Q: How can a nanobody cover a site where greasy, aromatic side chains sit among charged residues and strand backbone that needs hydrogen bonds? The target is a bulb-type lectin domain-containing protein from Schizopora paradoxa.

Target: MSEFKFSYFSIPAGDETAFGFPNGVKVYFQKDGNFVAYKPGGVAVAATASNSEGADLTLIFQEDGNLVVYSHGKALWASDTGGVAKGADLVIKDSSPYMQIVGKDGKVFYTANEK

Starting nanobody: QVQLVESGGGLVQAGGSLRLSCAASGRDVSRYDMGWFRQAPGKEREIVGAISRYLNATYYADSVRGRVTISRDYAQNTVYLQMNSLKPEDTAVYYCAAARARPYSFEFFEENVDYWGQGTQVTVSS

Predicted structure:
Amino acid sequence: MSEFKFSYFSIPAGDETAFGFPNGVKVYFQKDGNFVAYKPGGVAVAATASNSEGADLTLIFQEDGNLVVYSHGKALWASDTGGVAKGADLVIKDSSPYMQIVGKDGKVFYTANEK
Amino acid sequence: QVQLVESGGGLVQAGGSLRLSCAASGRDVSRYDMGWFRQAPGKEREIVGAISRYLNATYYADSVRGRVTISRDYAQNTVYLQMNSLKPEDTAVYYCAAARARPYSFEFFEENVDYWGQGTQVTVSS
């Protein structure tokens, strides 16, 4: 089991893999606003279910611990963990649970939906 | 063209620590994701970990998670691998690797590596 940890990131929606793992798991921030992990063969295994309508969607994991989909500065979806998860990491793994917001003390503030 | 030169390998007892260094030189070296692979005798080369140029992220293979730290010094163009609590299973040739960074993506696979170092031997005795 391998993982990425982020204290902050900002990525645009697109067709390219945002984060890839050697076992073939790939994570995308899609043009429809969803943030999805796939196994090889295009099998969705986890998602934020953050589908949003807007131009130029950007996914930001903020330093306040909130994970937010923006269009031109307007928040369209959020994990709603801002403040309470301040200082937490976004943890993305190649196995379940695939996407979590986790405090430095190990407290889990958010887990993406799994299929 | 980028050149990578590893140093810091050697013999260490189990439970010990070692810091590997990778001095990078060449055109645009600061624009690369950097990482470490290792190859034990008779085994496939495997990733140890990597550091993203643009996404403020580090990656660690599960086999070393919690025991290693990757850091990077842009002034010296050097990437470090600090290894603690070493086990005999960590015995391998360790290779520094560089892959051209993309601003919104972090994938660090052997097939994506543009430049390799020559390797440095780490031997962990019991």

A: The starting design sets CDR2 against target F4, F6, F19 and F21, while CDR3 hydrogen-bonds to the target's backbone. Numbering is sequential along each chain, not by an antibody scheme. All structures and outcomes here are predictions, not experimental findings.

Q: With that as the parent, what do the binder swaps N56Y, A57Y and S105R do?

A: They are predicted to weaken binding. In the parent, N56 grazes target Y8, A57 rests on target F6, and S105 hydrogen-bonds to the backbone of target T17. Three larger side chains may crowd the interface, but the mutant cannot be placed reliably.

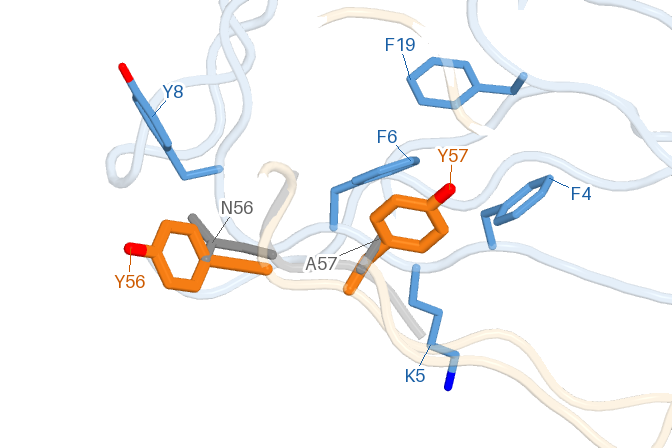
A57Y and N56Y laid onto the parent's pose near target F6 and Y8, with old side chains gray, new ones orange and target residues blue. These views use one predicted model apiece and draw its polar contacts as dashes; some don't hold up in repeat predictions, and the text doesn't count them.

Q: What about Y59V with S105L?

A: This pair is predicted to be deleterious. Y59 in CDR2 hydrogen-bonds to target S2 and lies against S2, E3, F4 and F21. No dependable complex emerges, but valine lacks tyrosine's reach, and both swaps remove a hydroxyl.

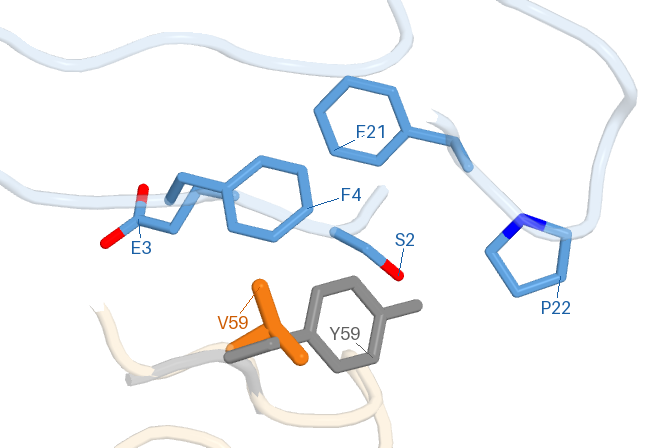
Y59V laid onto the parent's pose beside target S2, F4 and F21.

Q: And Y104F, S105N and F109Y, all in CDR3?

A: The set is predicted to be neutral, so the parent stays. The rings keep their partners: target I11 and P12 for position 104, and target G20, F21 and P22 for 109. N105 bonds to the backbone of target E16 and A18 instead of T17, which binder E107 also stops touching. The Y104 hydroxyl appears dispensable.

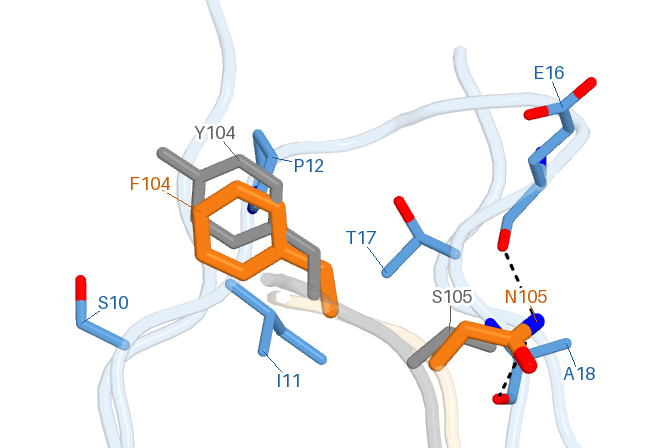
Y104F and S105N near target I11, P12, E16 and A18.

Q: What does F109L do alone?

A: It is predicted to strengthen binding, and this mutant becomes the parent. Phenylalanine touches target G20, F21 and P22, whereas leucine keeps only P22. Lost contacts do not explain a gain, though a smaller hydrophobic side chain may fit more easily.

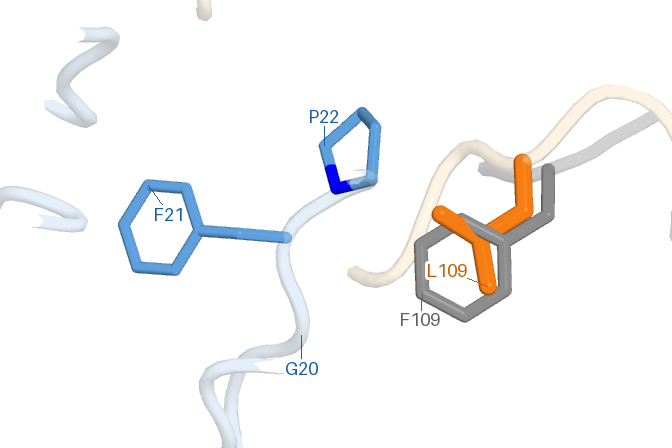
F109L beside target G20, F21 and P22.

Q: How do V29S, A57V and E111G fare?

A: Together they are predicted to be beneficial, and all are carried forward. V57 reaches target F4 as well as F6, plausibly filling space beside the rings, although binder R65 stops packing against target E3. Positions 29 and 111 have no lasting target contact before or after, but may contribute indirectly.

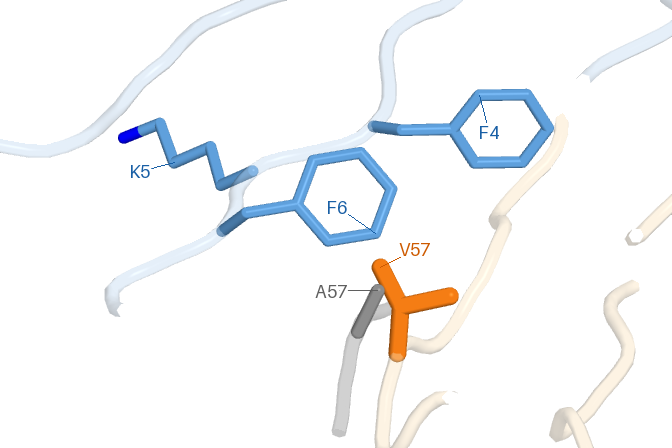
A57V beside target F4, K5 and F6.

Q: What happens with T58V and E107D?

A: Binding is predicted to weaken greatly. The parent's T58 only brushes target E3 and F4, while E107 lies against target T17 and G20 and forms a salt bridge with K26. A shorter acid might fit less well, but the mutant's placement is uncertain.

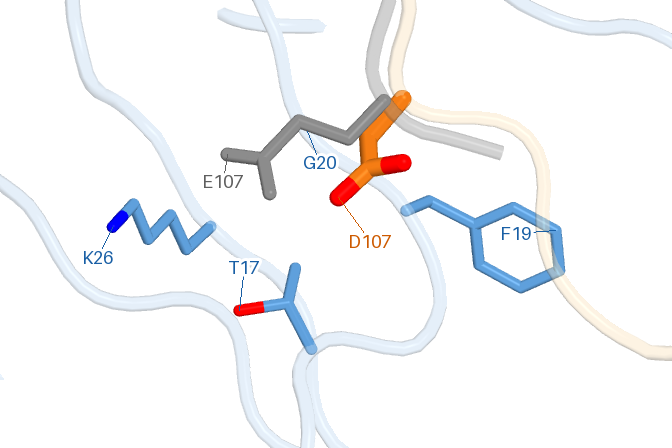
E107D near target T17, G20 and K26.

Q: And R102G, S105G and N112T?

A: These are predicted to be strongly deleterious, with no trustworthy bound structure. Glycines remove R102's salt bridge to target E16 and the S105 side chain, which sits against target A18. They may also loosen CDR3. N112 has no stable target contact to lose.

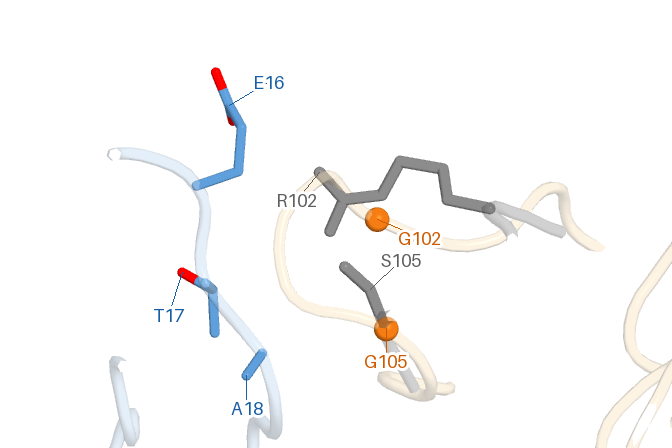
S105G and R102G laid onto the parent's pose near target E16, T17 and A18.

Q: What about D28T with V57A?

A: The mutant is predicted to bind more weakly. Alanine keeps target F6 but loses F4, while position 28 makes no steady contact either way. This supports a role for valine's extra methyl groups, without excluding an effect of D28T.

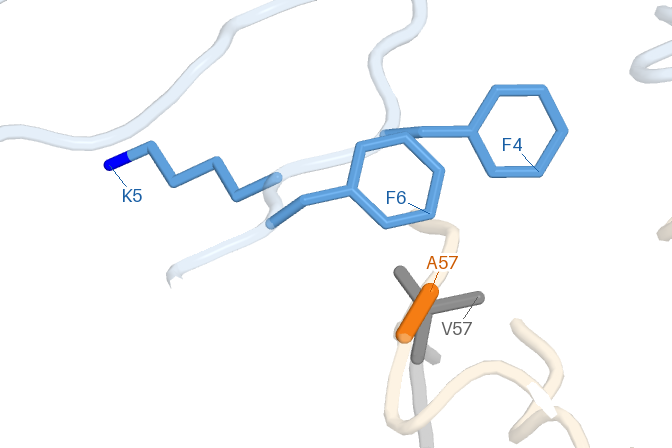
V57A beside target F4 and F6.

Q: How do V57I, F106N and E107M compare with the parent?

A: They are predicted to weaken binding sharply, leaving the new contacts unresolved. The parent's F106 leans on target F4 and pairs backbone to backbone with target A18 and G20. Asparagine could keep those bonds but cannot replace the ring. Methionine cannot form the salt bridge to target K26, and isoleucine adds bulk near target F4 and F6. Any of these could contribute.

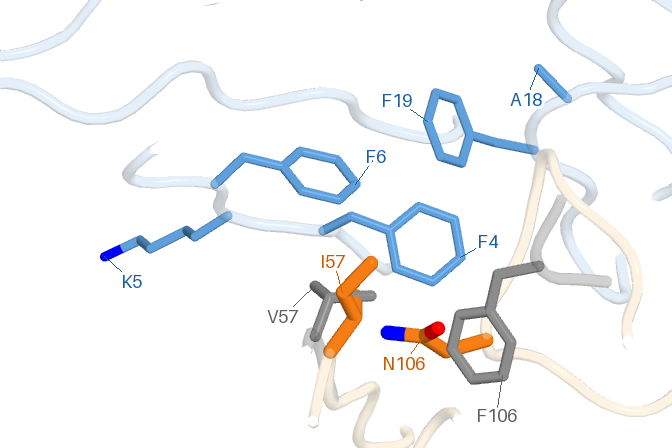
V57I and F106N laid onto the parent's pose near target F4, F6 and A18.

Q: What follows from R31S, V57A and L109F?

A: The combination is predicted to be highly deleterious. A57 loses target F4, F109 loses the contact leucine makes with target P22, and position 31 still has no steady partner. New hydrogen bonds join binder N56, T58 and Y60 to target S7, K5 and E3, respectively, but apparently do not make up for the lost packing.

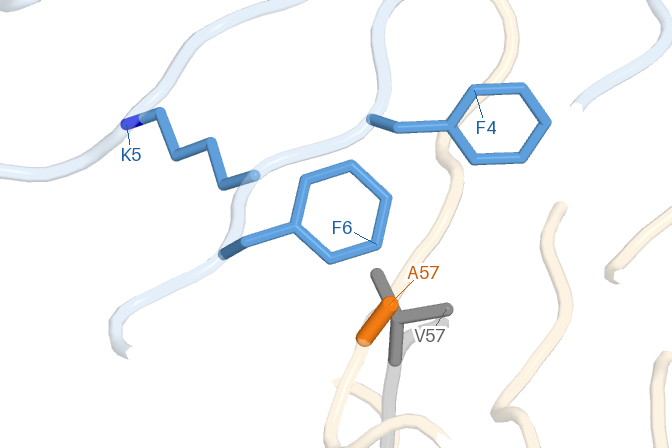
V57A near target F4, K5 and F6.

Q: And Y59N with Y104S?

A: A large loss of binding is predicted. In the parent, Y59 covers target S2, F4 and P22, and Y104 covers target I11 and P12. Small polar replacements probably leave those surfaces exposed, though no reliable arrangement is available to show it.

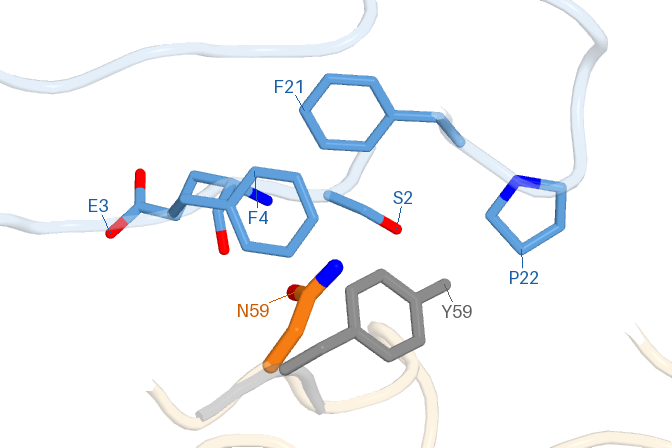
Y59N laid onto the parent's pose near target S2, F4 and P22.

Q: What do Y59F, S105L and L109W do?

A: They are predicted to weaken binding substantially, and the nanobody sits differently. F59 lacks the hydrogen bond to target S2 and meets target M1 and F4. L105 retains target A18, while W109 touches target F21 as well as P22. The missing hydroxyl or the added bulk could drive the shift.

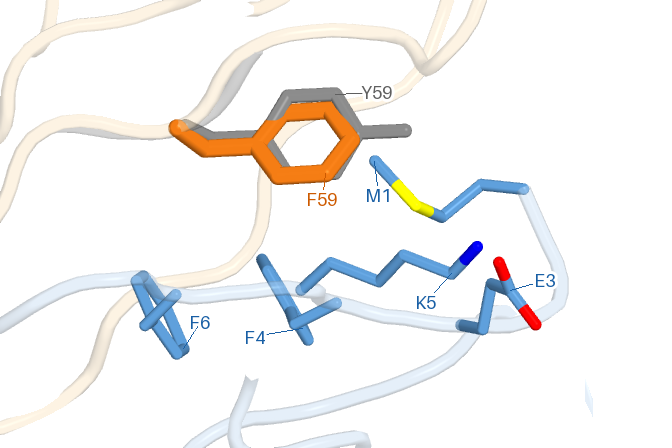
Y59F near target M1 and F4, with the parent laid onto the new pose.

Q: How about L55M and T58S?

A: This pair is predicted to strengthen binding and gives the new parent. L55 touches only target F19, whereas M55 also reaches F6, F9 and I11. S58 skims target E3 and F4 much as threonine does. Binder R65 gains a salt bridge with target E3, and L109 picks up target F21. Flexible methionine plausibly suits its hydrophobic surroundings, but neither swap appears alone.

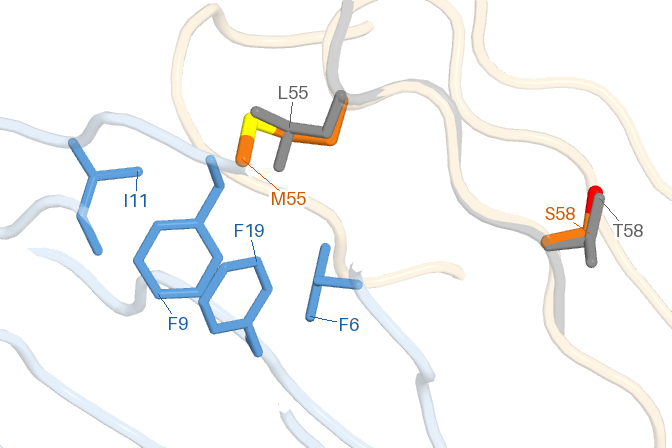
L55M and T58S with target F6, F9, I11 and F19.

Q: What does E107D do by itself?

A: It is predicted to be deleterious. Aspartate keeps the contacts with target T17 and G20 and the salt bridge to K26, but binder L109 loses target F21. Since the charge is unchanged, the shorter chain may force CDR3 to adjust.

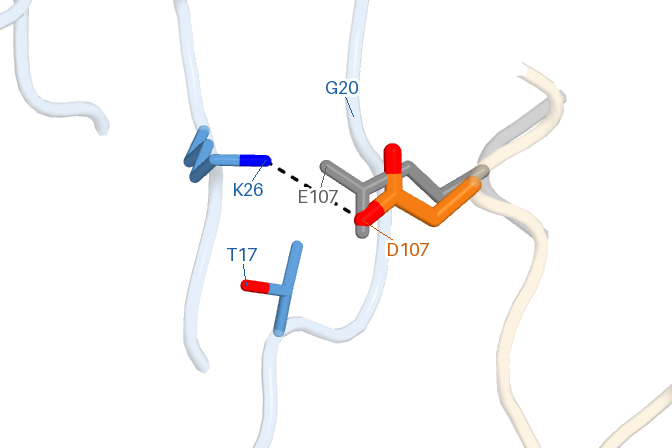
E107D beside target T17, G20 and K26.

Q: And Y59V, S105H and E107Y?

A: These swaps are predicted to weaken binding severely, and the mutant finds no convincing placement. They remove Y59's ring and its bond to target S2, add bulk beside target A18, and erase the charge facing target K26. Their separate costs are unknown.

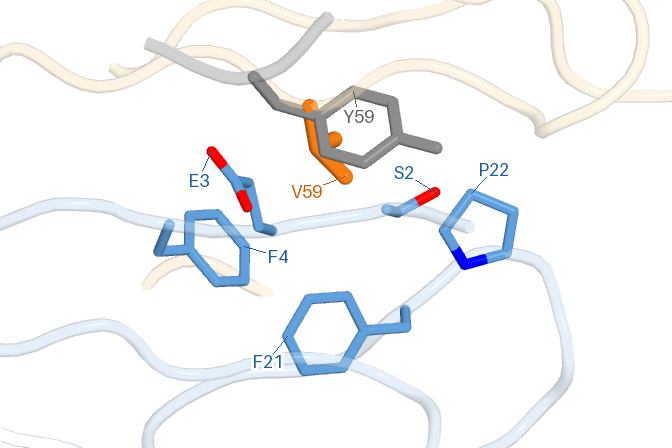
Y59V laid onto the parent's pose near target S2, F4, F21 and P22.

Q: Which design comes out best overall?

A: The one carrying V29S, L55M, A57V, T58S, F109L and E111G. It is predicted to bind far better than the start, with a confidently modelled interface.

Its sequence: QVQLVESGGGLVQAGGSLRLSCAASGRDSSRYDMGWFRQAPGKEREIVGAISRYMNVSYYADSVRGRVTISRDYAQNTVYLQMNSLKPEDTAVYYCAAARARPYSFEFLEGNVDYWGQGTQVTVSS

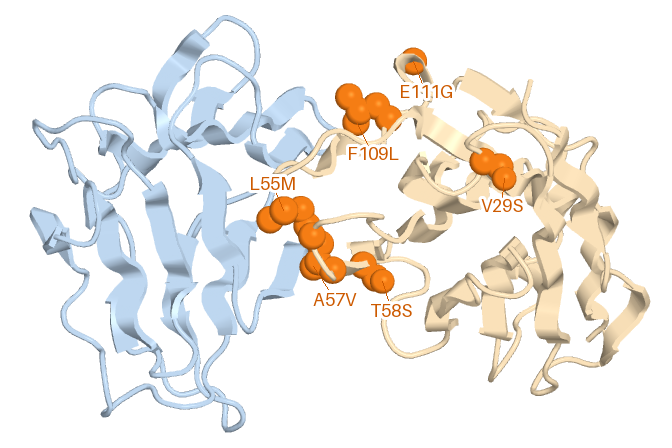
The whole final complex, with the target pale blue, the binder pale orange and side chains that differ from the start as orange spheres.

Q: What does this target want from a binder?

A: The predictions favor well-fitted hydrophobic side chains in CDR2: flexible M55 among target F6, F9, I11 and F19, compact V57 against F4 and F6, and Y59 offering both a ring and a hydrogen bond to target S2. In CDR3, they favor an aromatic at 104 over target I11 and P12, F106 against target F4 with its backbone paired to A18 and G20, and leucine at 109 beside target F21 and P22. Binder R65, R102 and E107 complement target E3, E16 and K26, with glutamate preferred to aspartate at 107.

They disfavor losing the rings at binder positions 59, 104 and 106, putting glycines at 102 and 105, or replacing L109 with a large aromatic. Most of these warnings rest on combined swaps, so they are less certain than the single-swap results at 107 and 109.